A binder for the transposase OrfB of ISPsy9, from Gammaproteobacteria, faces a problem of mixed chemistry. The site is mostly helical, and its aromatic and aliphatic side chains lie among lysines, arginines and acidic residues. Covering nonpolar surface is generally favorable, but taking a charged group out of water is costly unless it finds a partner.

The target sequence, which may be one domain of the protein: MKASFAAFLKSIERLDLLVKKKLKDALREAGLLEQVARCQAVEGIGFLTATALVMAYSRGDFNSSDSYIAFLGMDLRVTDSGQKNGRRSLTKRGCSEIRRLLHNAAMSASRTSAWKEFYNHHRSRGKATTEVLVMLARKLARVAFALMKNQSEYQPRGSVMA

The starting design, an 88-residue helical minibinder: QDEEADESFQEAKQEFDRLVKQFEKPSKAYDSKLLDRLREAARGLSSADSELESSSSSSASESIDDFLRLFFFYSRIRDEFEKILSLQ

Every structure and binding effect here comes from a prediction model, so each is at best a reasonable guess and none has been measured. Edits are made to the binder, and each variant is compared with the working design, the best one so far.

## Variant 1

F16->Y/F71->L is predicted to leave the stability of the complex about unchanged. In binder helix 1, F16 rests against target F8, I12 and L15, whereas the tyrosine finds no lasting contact. In helix 3, L71 keeps the phenylalanine's contacts with target D16, V19, K20 and L48 but gives up L23 and F47. The edits could each be neutral or could cancel. Neither is kept.

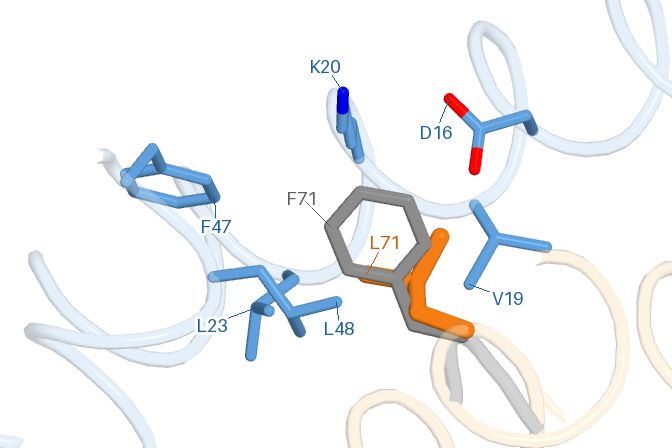
F71->L near target D16, V19, K20, L23, F47 and L48, with the old side chain gray, the new one orange and target residues blue. In every panel, a dashed line is a polar contact in that particular model; a bond that most other predictions lack is treated as absent in the text.

## Variant 2

L68->E is predicted to destabilize the complex. The leucine, in binder helix 3, covers target T51, A52 and M55, a patch with no positive charge to compensate a carboxylate. The variant cannot be placed reliably on the target, so the cost of burying an acid is a likely but inferred explanation. Leucine stays.

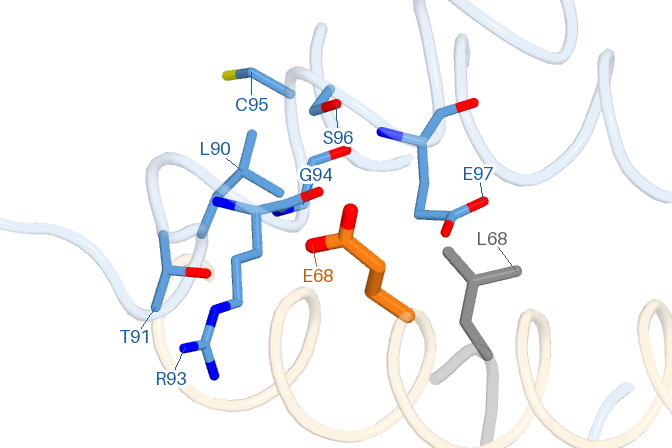
L68->E laid onto the earlier design's pose, with target L90, T91, R93 and E97 among the residues drawn.

## Variant 3

The prediction for S8->E/V20->D is a less stable complex. Both sites lie in binder helix 1, where S8 only grazes target R14 and L18, and V20 touches target F8. The new binding arrangement is uncertain. Aspartate suits both a helix and an aromatic neighbor poorly, making it the likelier culprit, but neither edit is tested alone. Both are dropped.

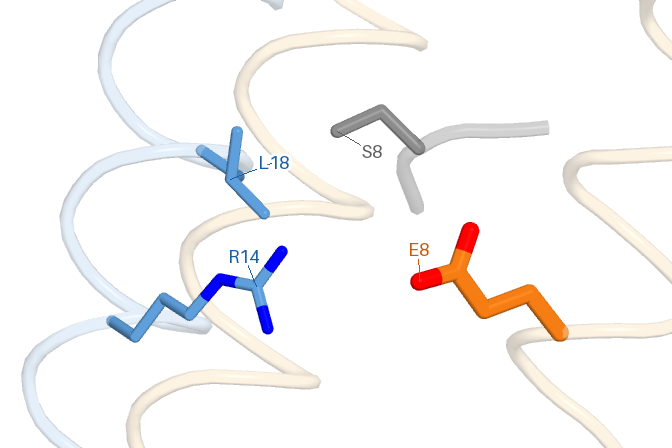
S8->E laid onto the earlier design's pose, beside target R14 and L18.

## Variant 4

Together, F23->L/F71->A/F81->N are predicted to destabilize the complex. Binder F23 and F81 share target F8 and reach F5 and L9, respectively, while binder F71 spans target residues including V19, L23 and L48. Removing these rings probably sacrifices too much nonpolar surface, though no trustworthy pose emerges to show which loss matters. The starting design stands.

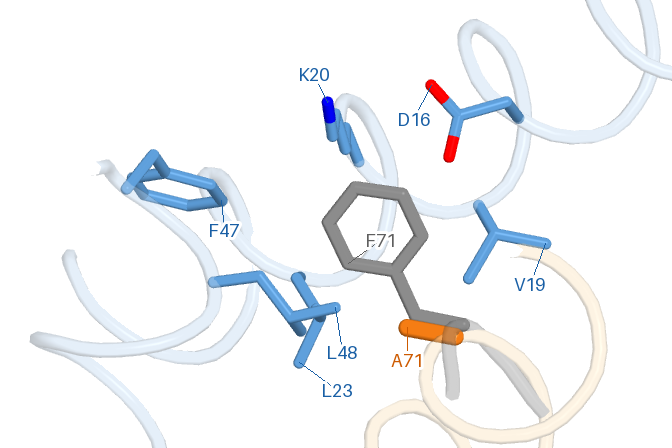
F71->A among target D16, V19, K20, L23, F47 and L48.

## Variant 5

With E15->I/R69->K, the complex is predicted to lose stability, and the binder's placement becomes uncertain. Binder E15 in helix 1 only brushes target R14, and binder R69 in helix 3 does the same with target L90. Such marginal contacts do not explain the result. The edits are discarded.

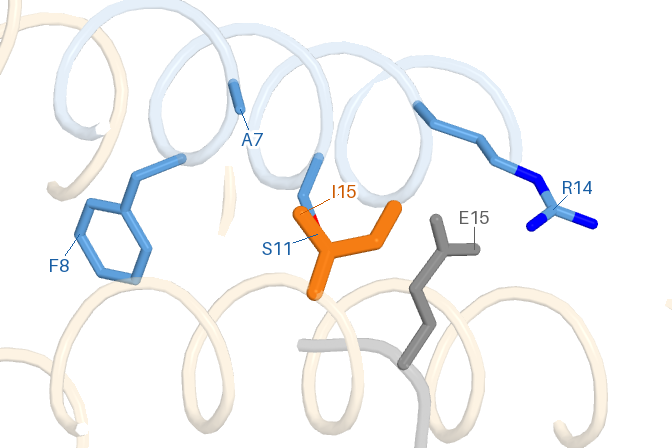
E15->I laid onto the earlier design's pose, near target A7, F8, S11 and R14.

## Variant 6

F71->L alone is predicted to stabilize the complex. The leucine again meets target D16, V19, K20 and L48 while releasing L23 and F47, and binder S75 gains a hydrogen bond to target R100. A smaller, still hydrophobic side chain may let helix 3 seat better. The comparison also suggests that Y16 offset this benefit in variant 1. L71 enters the working design.

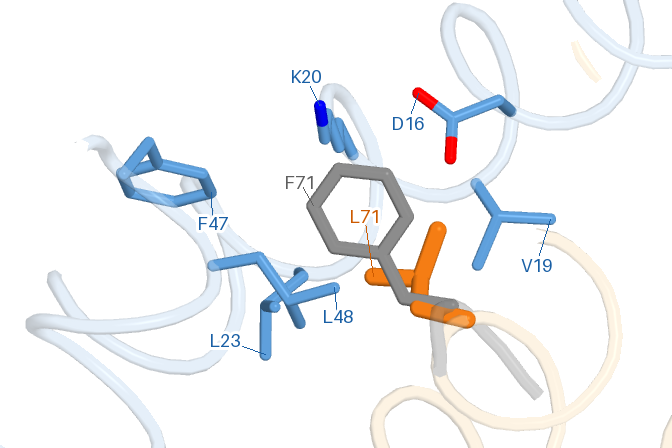
F71->L beside target D16, V19, K20, L23, F47 and L48.

## Variant 7

A5->K makes no clear difference to predicted stability. The alanine, near the start of binder helix 1, skims target K22, and the lysine has no persistent partner. At this exposed edge, a flexible charged side chain can presumably stay in water. The working design keeps alanine.

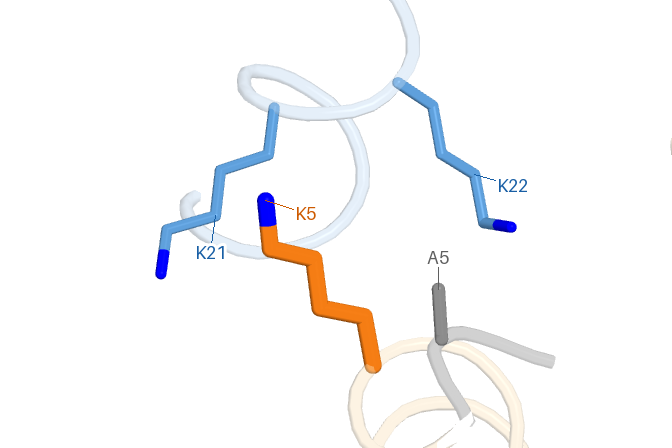
A5->K near target K21 and K22.

## Variant 8

The pair L68->I/F81->M is predicted to stabilize the complex. Binder I68 retains target T51 and M55 and adds L23, while binder M81 covers target F5, F8 and L9 just as the phenylalanine did. Both edits alter shape while preserving nonpolar character, which may refine the fit of helix 3. Their contributions cannot be separated, and both are carried forward.

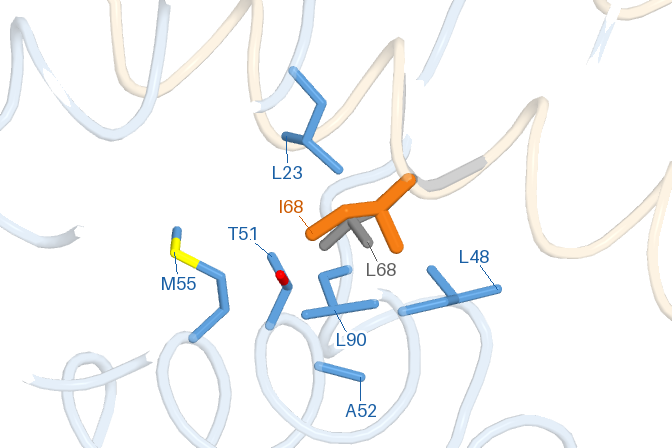
L68->I with target L23, L48, T51, A52, M55 and L90.

## Variant 9

E15->D/M81->E is predicted to destabilize the complex greatly. Binder D15 gains a salt bridge to target R14, but binder E81 loses target F5 and F8, keeping only L9. Like charges also draw close, including binder R78 and target K20. Putting an acid against the aromatic patch plausibly costs far more than the salt bridge returns. Neither edit is retained.

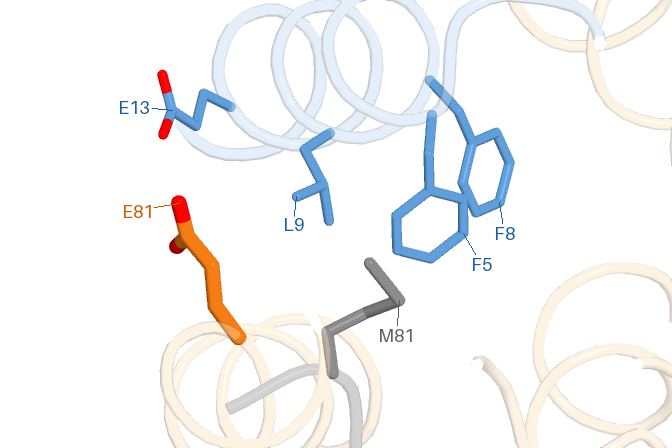
M81->E facing target F5, F8, L9 and E13.

## Variant 10

A large loss of stability is predicted for F23->H/R78->W. Binder F23 lies against target F5 and F8, and binder R78, in helix 3, forms a salt bridge with target D16. Histidine makes the first site more polar, and tryptophan removes the charge from the second. Either could be responsible, and the model offers no dependable pose. Both are set aside.

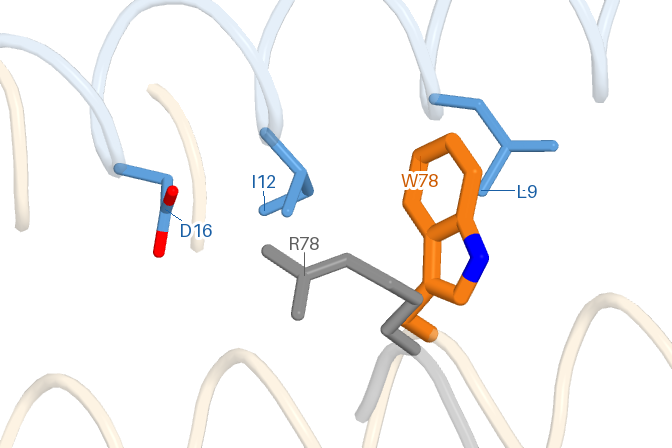
R78->W near target L9, I12 and D16.

## Variant 11

F72->Y/Y74->I, both in binder helix 3, is predicted to stabilize the complex. Y72 gives up target L48, A52 and L90 and lies along E97, R100 and L101, a more polar setting that may suit its hydroxyl. I74 keeps target L15 and D16 but releases I12 and V19. Meanwhile, binder R69 replaces R76 as the salt-bridge partner of target E97, and binder S75 loses its hydrogen bond. The gain may come from this overall rearrangement, and both edits join the working design.

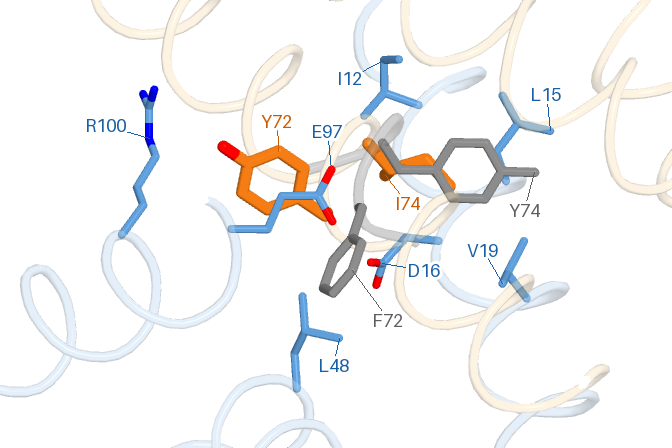
F72->Y/Y74->I with target I12, L15, D16, V19, L48, E97 and R100.

## Variant 12

I64->L/I74->V is predicted to make the complex less stable. In binder helix 3, L64 still meets target A26, L27 and M55 but loses L23. V74 keeps target L15 and D16 and adds I12. Neighboring contacts shift in both directions, leaving no clear cause, although side-chain shape may matter even among aliphatic residues. Both isoleucines stay.

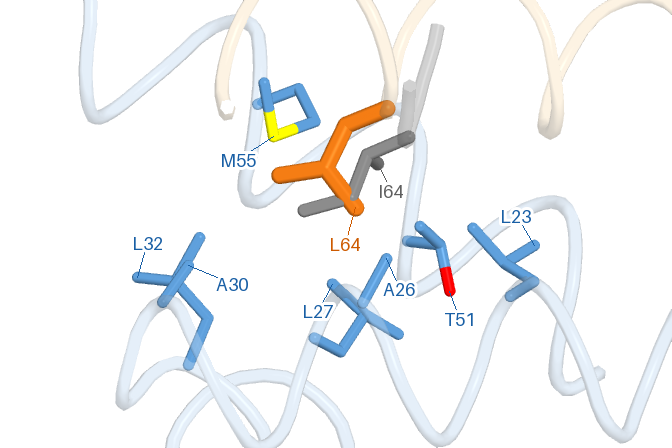
I64->L with target L23, A26, L27, A30, L32, T51 and M55.

## Variant 13

L45->I/L71->T is predicted to destabilize the complex strongly. Binder position 45, in helix 2, merely loses a faint contact with target L15. Binder T71 holds on to target K20 and L48 but lets go of D16, V19 and L23. Threonine is probably too short and polar for this site, consistent with the alanine in variant 4, though neither is tested alone. The working design is unchanged.

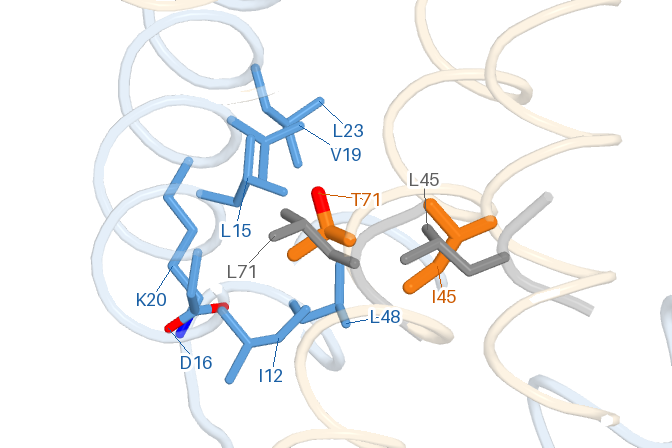
L71->T/L45->I with target I12, L15, D16, V19, K20, L23 and L48.

## Variant 14

The combination F16->Y/L19->Q/S55->N is predicted to stabilize the complex. Unlike in variant 1, binder Y16 preserves the contacts with target F8, I12 and L15, so its effect seems to depend on its surroundings. Binder Q19 meets target A7 and F8 as the leucine did, and position 55 in helix 2 remains away from the target. Nearby, binder Q22 gains a hydrogen bond to the backbone of target S4, a possible source of the benefit. No single edit can be credited, and all three are adopted.

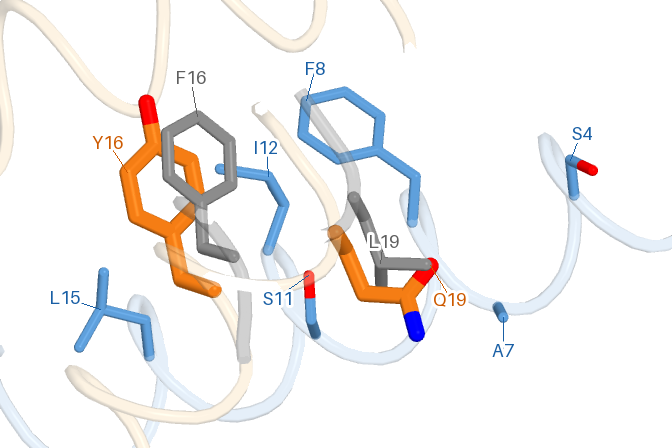
F16->Y/L19->Q with target S4, A7, F8, S11, I12 and L15.

## Variant 15

V20->F leaves predicted stability essentially level. The larger side chain touches target F8, as valine does. Binder Q19 gains target S11, but binder Q22 loses its hydrogen bonds to target S4, so gains and losses may balance. Valine is retained.

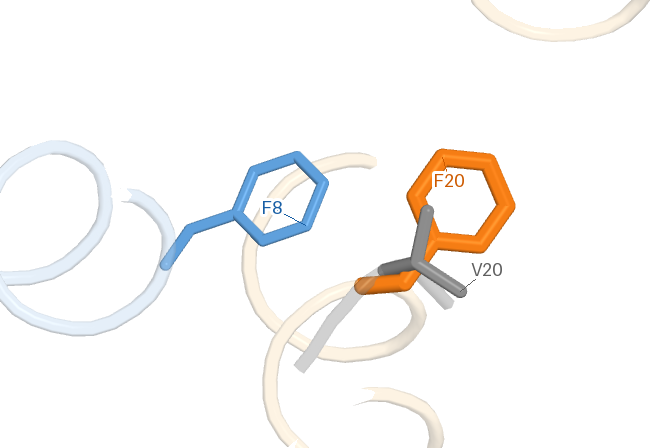
V20->F beside target F8.

## Variant 16

E4->L/V20->F/Q88->M is predicted neither to stabilize nor to destabilize the complex appreciably. Binder position 4 stays out of contact, and binder F20 again meets target F8. At the binder's C-terminus, methionine reaches target F5, where glutamine had no regular partner. Extra nonpolar contact at this rim apparently adds little, and the edits are not kept.

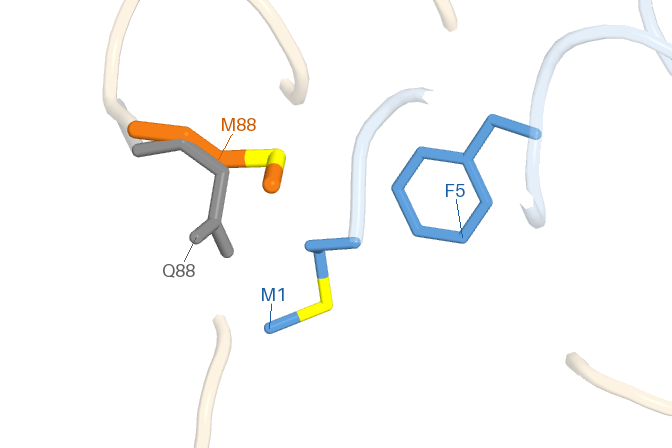
Q88->M near target M1 and F5.

## What the target asks of a binder

The best design is variant 14, which carries F16->Y/L19->Q/S55->N/L68->I/L71->L, that last position having begun as phenylalanine, together with F72->Y/Y74->I/F81->M. Its complex is predicted to be far more stable than the starting one, and its interface is modelled with confidence.

Its sequence: QDEEADESFQEAKQEYDRQVKQFEKPSKAYDSKLLDRLREAARGLSSADSELESNSSSSASESIDDFIRLLYFISRIRDEMEKILSLQ

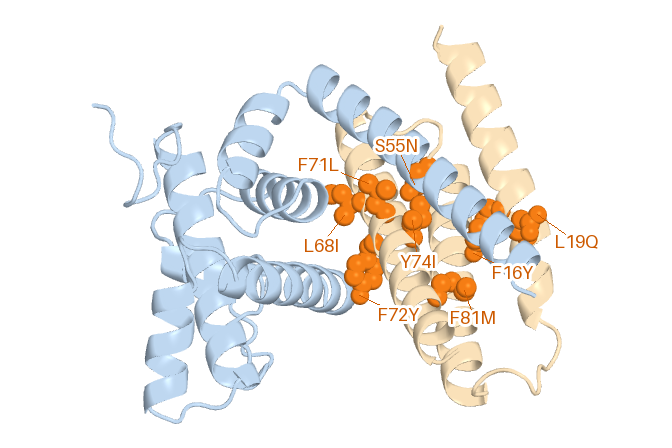
The whole final complex, with the target pale blue, the binder pale orange and the side chains that differ from the start as orange spheres.

The predictions favor a hydrophobic face formed by binder helices 1 and 3. Binder Y16, F23 and M81 gather around target F5, F8, L9 and I12, where sizable, mostly nonpolar side chains fit. Binder I64, I68 and L71 cover the stretch around target V19, L23, L48 and M55 with branched aliphatic groups. Leucine over phenylalanine at 71 is the one gain isolated by a single edit, while Y72 and I74 are favored as a pair.

Around this face, the modelled interface uses complementary polar groups. Binder R78 pairs with target E13 and D16, binder R69 with target E97, binder D65 with target R59, and binder D6 with target K22, while binder Q22 hydrogen-bonds to target S4.

The predictions argue against an acid at binder position 68 and, less directly because other edits came along, against acids at 20 or 81, small or polar residues at 71, and replacing F23 or R78. Added bulk at 20 or 88 brings no clear predicted benefit.